Student: The target is a general stress protein from Croceibacterium: MSDTHELKQKFWKALAESPYTFLQLDAAPATAVPMTATLDRDADSAIWFFTKKDHALAAGGPATATFTGKGHQMFVRFGGTLVTEHSRERLDKQWTKQIEAWYPQGKEDPNLLFLRMDLGRAEIWNSDLGVIDEVKMMLGFDVHAEAHDEHTKTVL

The starting design is an 89-residue minibinder: SLDYSGYTPEDKAEIVFLLTKQIEGIEEDIKDDKELAQELKDQAEALKEAGAPEKEVETVQLLHQMTLLQIYALSVIKFPTKKPRKQLQ

Predicted starting complex, target first:
Amino acid sequence: MSDTHELKQKFWKALAESPYTFLQLDAAPATAVPMTATLDRDADSAIWFFTKKDHALAAGGPATATFTGKGHQMFVRFGGTLVTEHSRERLDKQWTKQIEAWYPQGKEDPNLLFLRMDLGRAEIWNSDLGVIDEVKMMLGFDVHAEAHDEHTKTVL
Amino acid sequence: SLDYSGYTPEDKAEIVFLLTKQIEGIEEDIKDDKELAQELKDQAEALKEAGAPEKEVETVQLLHQMTLLQIYALSVIKFPTKKPRKQLQ
């Protein structure tokens, strides 16, 4: 079975259904904070965050996130690199009425900070029928990140 | 002509509706995750009492902690600033 391919699809589906993460800068773990991810169906190695320039995560750099998918089947801890997204085209594509409600001056709000997390390695625990499968895999295309497919099973 | 960067009355109503549905979904997720957290806590204790390998107990304990973090994240996100809803009403 191509467990990695199917598990990656399951990850993106789970995150799209409940895009609420707990995210930190690796150099400053005390920065850990809840963040709502914005996804793009055409991008399979990055997620985005709308925030403000005075936010705890504004410094960027190596970051780690966790989330738990709906239905209690998937638990993920994943890493990546937070950088400022400079593409206006990207901003326009992901801008919604709900997002606009948080920025009094819209897309031109001087306090707007649009972050991208370029994804790297992930640890995924997939729970099914009283069995927990732990898988380590790559979510991104970063050639500098090490990826080792490791599978561990815990029977409940 | 619009109060809030080009919003019409129809846009404001749609935004309030969508935000309300988001909050309701988050509340349901919090309820489900609280049940999961209790189940994982109980499962970790049962494994420990059964003499399961320490690694297996630690795995379930980790998932319990991740669930607690998710509940916290959802709770904070559910209570965003009141500003957008007040400005749109």

How does it sit on the target?

Tutor: The structures and binding outcomes we discuss are all computational estimates, with no measurements behind them. The binder's second helix lies across the target's strands, meeting target Tyr20, Phe22, Pro34, Phe75 and Trp125. Its first helix runs from target Lys97 past Tyr20 toward Phe75, and its opening loop reaches target Lys97 and Ala101.

Student: What happens in the trial that changes binder leucine 63 to proline?

Tutor: Leu63, in the second helix, rests against target Phe75, Trp125 and Ile132. The mutation is predicted to be severely damaging, and no reliable bound arrangement emerges. Proline lacks the backbone NH a helix needs, so it probably distorts the helix while also removing a hydrophobic contact.

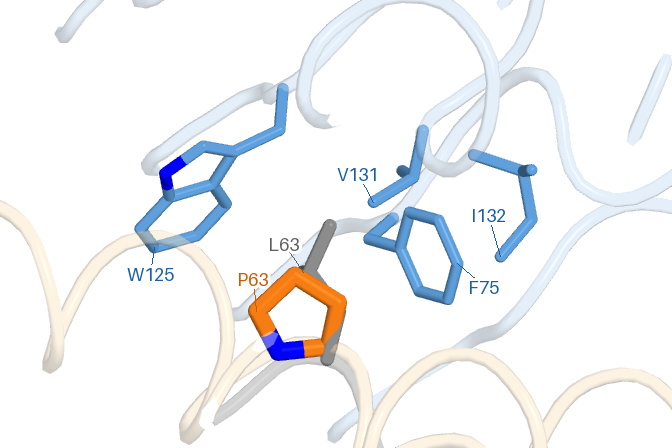
Binder leucine 63 (gray) to proline (orange), with target Phe75, Trp125 and Ile132 in blue. Dashes in these pictures mark polar contacts in a single prediction; the description keeps to bonds found in a majority of the models.

Student: Back on the starting design, what about alanine 73 to aspartate?

Tutor: Ala73, further along that helix, touches target Pro34. The calculation strongly disfavors aspartate and cannot place the binder with confidence. A larger, charged side chain likely fits poorly against the nonpolar proline ring, where it would have to shed water.

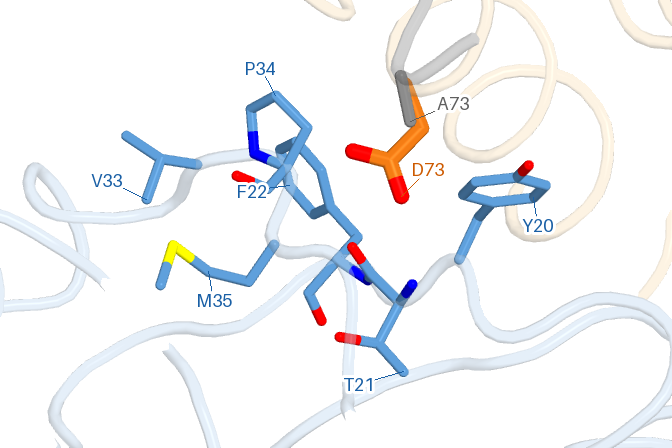
Alanine 73 to aspartate, near target Tyr20, Phe22 and Pro34.

Student: And methionine 66 to glutamine?

Tutor: Met66 reaches from the second helix to target Thr66, Phe75, Val76 and Trp125. Predicted affinity is far lower, again without a dependable pose. Glutamine is similar in length, which suggests that the trouble is its polar amide in a largely hydrophobic patch.

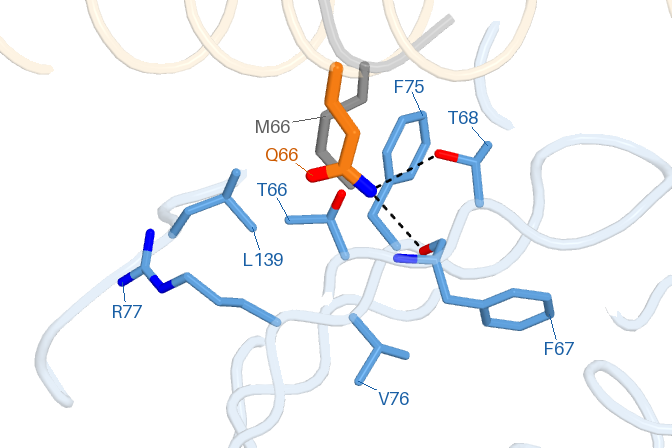
Methionine 66 to glutamine, among target Thr66, Thr68, Phe75 and Val76.

Student: The next trial combines valine 60 to phenylalanine, leucine 63 to glutamine and tyrosine 72 to phenylalanine. How does it fare?

Tutor: All lie in the second helix. Val60 grazes target Ile132, Thr154 and Leu156, Leu63 occupies its hydrophobic patch, and Tyr72 meets target Phe22 and Pro34. This is a much poorer predicted binder. Phe60 leans on target Ile132 and Leu156, and Phe72 keeps the tyrosine's partners, but Gln63 loses Ile132. Binder Tyr7 also loses a hydrogen bond to target Ala101. Polarity at position 63 is a plausible cause, though the mutations are not separated.

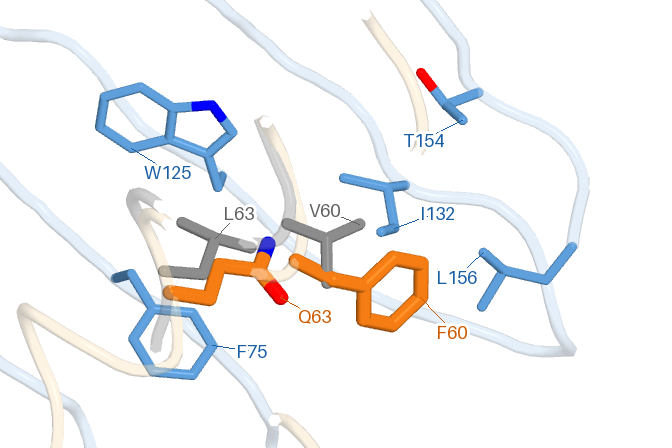
Leucine 63 to glutamine and valine 60 to phenylalanine, with target Phe75, Trp125, Ile132 and Leu156.

Student: What does leucine 63 to threonine do alone?

Tutor: Replacing the leucine that spans target Phe75, Trp125 and Ile132 is predicted to weaken binding greatly. Thr63 keeps only Phe75 of those and picks up target Val131. Elsewhere, binder Tyr7, Gln22 and Asp29 lose contacts. Threonine is probably too short and polar for the patch, and all the replacements point toward a need for a sizeable, helix-friendly hydrophobe.

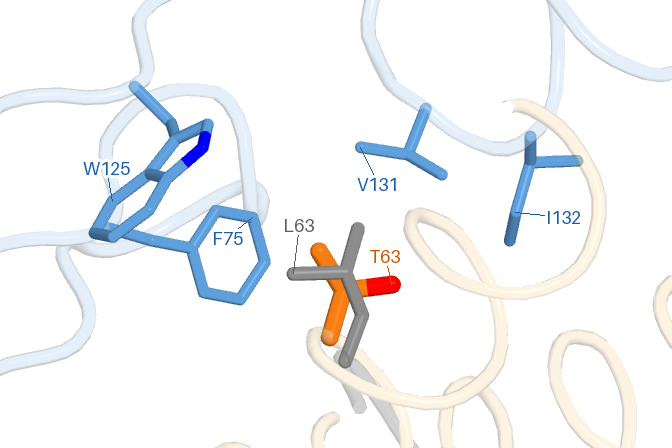
Leucine 63 to threonine, beside target Phe75, Trp125, Val131 and Ile132.

Student: How about tyrosine 4 to methionine, in the opening loop?

Tutor: Tyr4 only brushes target Pro104. The mutation is predicted to be tolerated, with no real gain, so the starting design remains the best design so far. Met4 finds no lasting partner, while binder Leu2 and Asp3 now contact target Ala101. The loop seems able to rearrange at little cost.

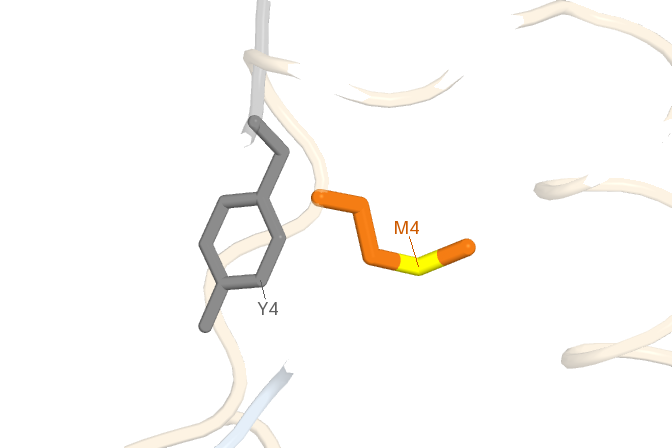
Tyrosine 4 to methionine, with the old binder laid onto the new pose.

Student: What of glutamine 70 to threonine, tyrosine 72 to phenylalanine and threonine 81 to asparagine together?

Tutor: In the second helix, Gln70 hydrogen-bonds to the backbone of target Tyr20 and Thr68, Tyr72 lies against Phe22 and Pro34, and Thr81 skims target Trp102. The calculation disfavors the combination. Thr70 bonds to Thr68 but not Tyr20, Phe72 keeps its neighbors, and Asn81 has no stable contact. Binder Gln22 also loses its bond to Tyr20. Threonine may be too short to bridge both sites, but its effect is not isolated.

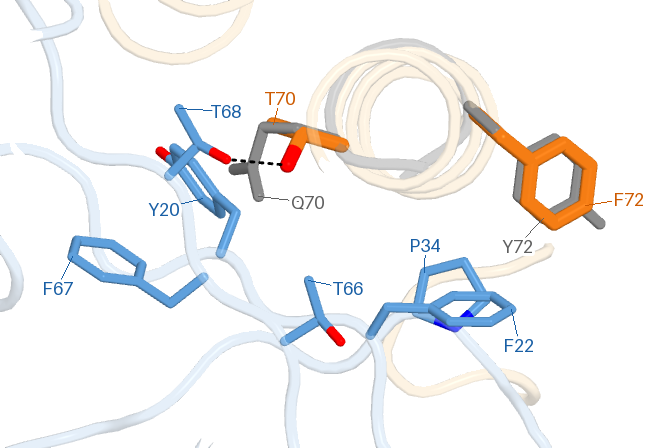
Glutamine 70 to threonine and tyrosine 72 to phenylalanine, with target Tyr20, Phe22, Pro34 and Thr68.

Student: And tyrosine 7 to phenylalanine, with lysine 34 to glutamate and leucine 69 to isoleucine?

Tutor: Tyr7, in the loop, hydrogen-bonds to the backbone of target Lys97 and Ala101. Lys34, in the first helix, has no regular target partner, and Leu69, in the second, touches target Phe22. The set is predicted to strengthen binding, and all three mutations enter the best design so far. Phe7 settles against target Glu100 and Ala101, Glu34 stays uninvolved, and Ile69 keeps Phe22. Binder Asp11 also gains packing against target Lys97. Nonpolar packing may suit position 7 better than hydrogen bonding, but no single mutation can take the credit.

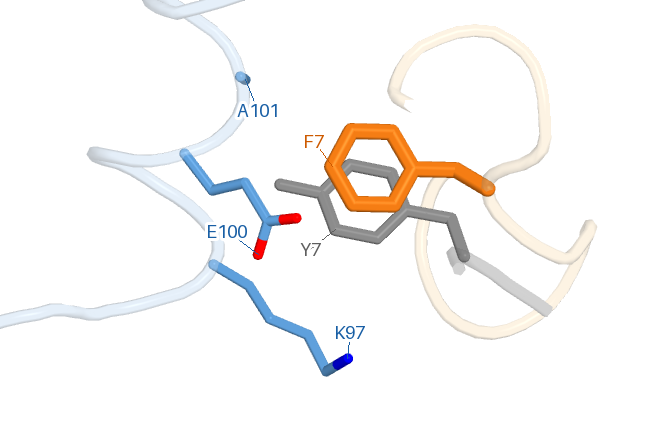
Tyrosine 7 to phenylalanine, near target Lys97, Glu100 and Ala101.

Student: From that design, what if phenylalanine 7 goes to leucine?

Tutor: The ring covers target Glu100 and Ala101. Predicted affinity is about the same, and Phe7 stays. Leu7 touches only Ala101, so a smaller hydrophobic side chain apparently suffices.

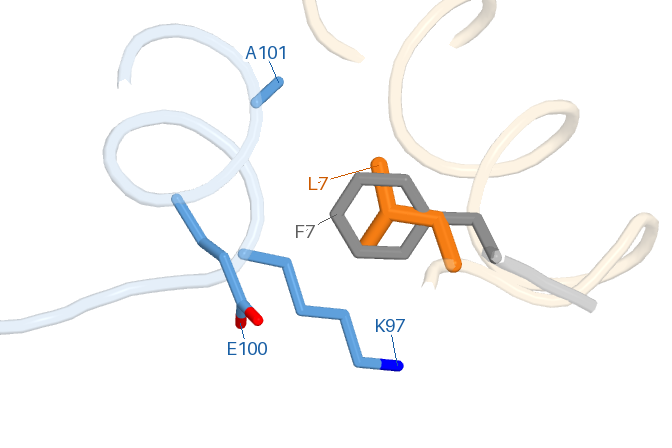
Phenylalanine 7 to leucine, near target Lys97, Glu100 and Ala101.

Student: What comes of proline 80 to aspartate?

Tutor: Pro80, late in the second helix, sits against target Trp102. The calculation favors the mutation, and Asp80 joins the best design so far. It hardly reaches Trp102, but binder Leu2 and Phe7 gain contact with target Pro104, Phe7 leaves Ala101, and binder Glu14 packs against target Lys97. Removing a proline may relax the helix and let the binder settle differently, since aspartate's own contacts don't explain the gain.

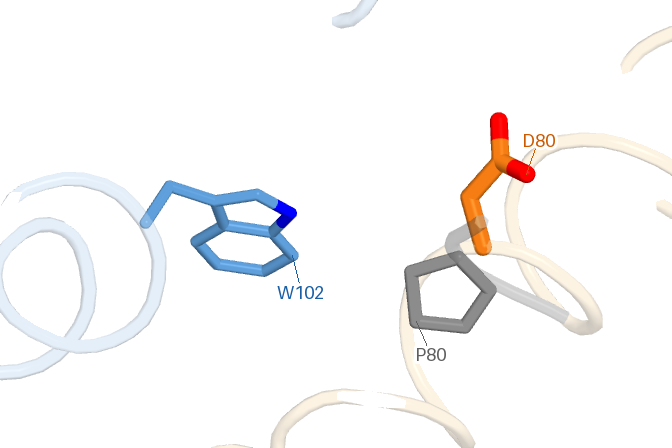
Proline 80 to aspartate, beside target Trp102.

Student: With Asp80 in place, how does aspartate 32 to tyrosine fare?

Tutor: Asp32, in the first helix, has a backbone hydrogen bond with target His72. Predicted binding is essentially unchanged, so Asp32 is kept. Tyr32 rests on target Gly71, while binder Asp29 loses its packing against target Lys70, perhaps an even trade.

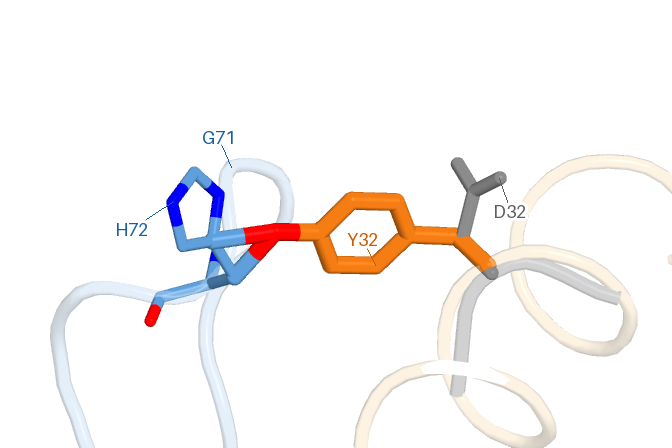
Aspartate 32 to tyrosine, by target Gly71 and His72.

Student: And glutamate 14 to aspartate?

Tutor: Glu14, in the first helix, lies along target Lys97. The calculation rates the mutation as neutral, and it is not carried forward. The shorter Asp14 makes no consistent contact, suggesting that this packing contributes little.

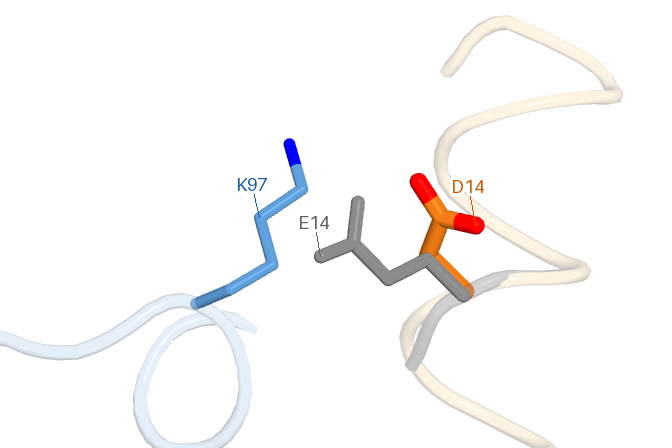
Glutamate 14 to aspartate, near target Lys97.

Student: What about glutamate 14 to phenylalanine?

Tutor: Starting from the same contact with target Lys97, this is predicted to be tolerated without benefit, so Glu14 remains. Phe14 touches Lys97, while binder Leu18 stops doing so. Neither size nor charge seems to matter much at position 14.

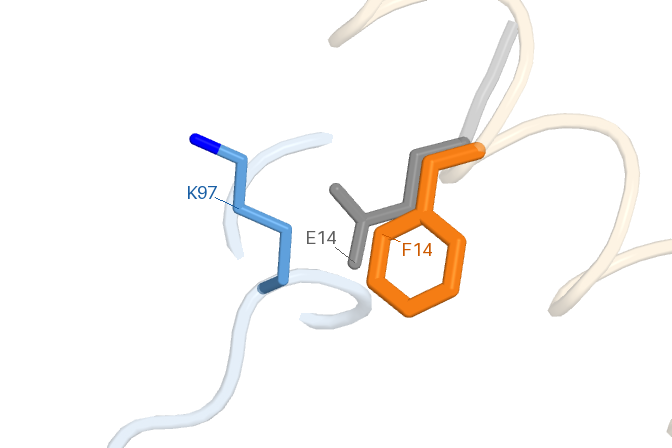
Glutamate 14 to phenylalanine, near target Lys97.

Student: One helical turn along, what does leucine 18 to arginine do?

Tutor: Leu18 contacts target Lys97 and Gln98. Predicted affinity hardly moves, and leucine is retained. Arg18 keeps both partners, probably because its long carbon stem can stand in for leucine while its charged tip stays in water.

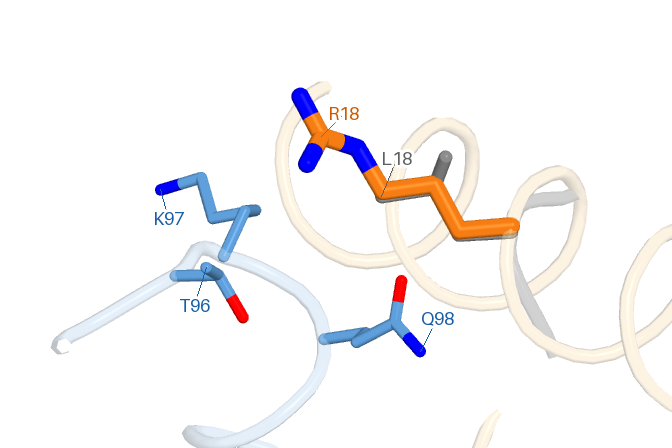
Leucine 18 to arginine, with target Thr96, Lys97 and Gln98.

Student: How about leucine 2 to isoleucine, phenylalanine 7 to methionine and isoleucine 77 to glutamate in one trial?

Tutor: In the loop, Leu2 touches target Trp102 and Pro104, and Phe7 touches Glu100 and Pro104. Ile77, in the second helix, covers target Tyr20 and Pro34. The combination is predicted to be highly damaging and is dropped. There is no trustworthy pose from which to read new contacts. Glu77 is the likeliest cause, since it puts charge on a hydrophobic surface while the loop has accepted other substitutions, but this trial cannot establish that.

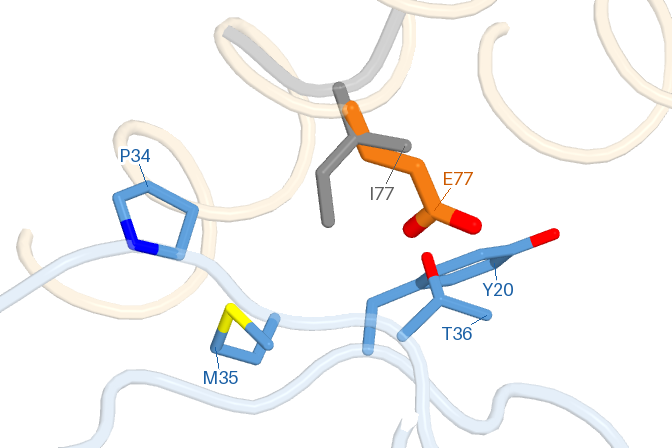
Isoleucine 77 to glutamate, with the variant laid onto the earlier design's pose near target Tyr20, Pro34, Met35 and Thr36.

Student: And tyrosine 72 to valine?

Tutor: Tyr72 lies against target Phe22 and Pro34. The variant is a comparable predicted binder, so tyrosine stays. Val72 has no persistent target contact. The ring may be dispensable because binder Ile69, Ala73, Val76 and Ile77 already cover those two residues.

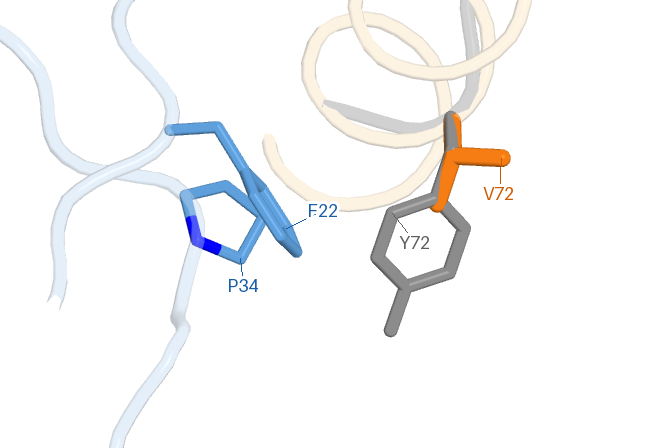
Tyrosine 72 to valine, by target Phe22 and Pro34.

Student: Which design comes out best overall?

Tutor: It carries tyrosine 7 to phenylalanine, lysine 34 to glutamate, leucine 69 to isoleucine and proline 80 to aspartate. Its predicted affinity is far higher than the starting design's, and its interface is modelled with confidence. Its sequence is: SLDYSGFTPEDKAEIVFLLTKQIEGIEEDIKDDEELAQELKDQAEALKEAGAPEKEVETVQLLHQMTLIQIYALSVIKFDTKKPRKQLQ

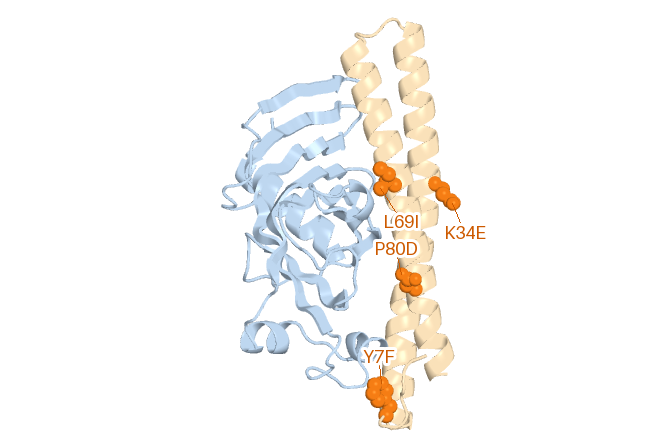
The whole final complex, with the target pale blue, the binder pale orange and side chains that differ from the start as orange spheres.

Student: So what does this target want from a binder?

Tutor: The predictions favor an intact helix presenting nonpolar side chains to the target's strands. That means sizeable hydrophobes like binder Leu63 and Met66 against target Phe75 and Trp125, and a small, uncharged residue like Ala73 against target Pro34. With less certainty, because the evidence comes from combined mutations, they favor a hydrophobic Ile77 and a Gln70 long enough to hydrogen-bond to the backbone of both target Tyr20 and Thr68.

Around that core, they favor aspartate over proline at binder position 80, and the set of Phe7, Glu34 and Ile69, with leucine serving about equally at position 7. Binder positions 4, 14, 18, 32 and 72 accept the substitutions tried without improving. What the predictions argue against is proline in the core of the helix, and polar or charged side chains in place of its central nonpolar contacts.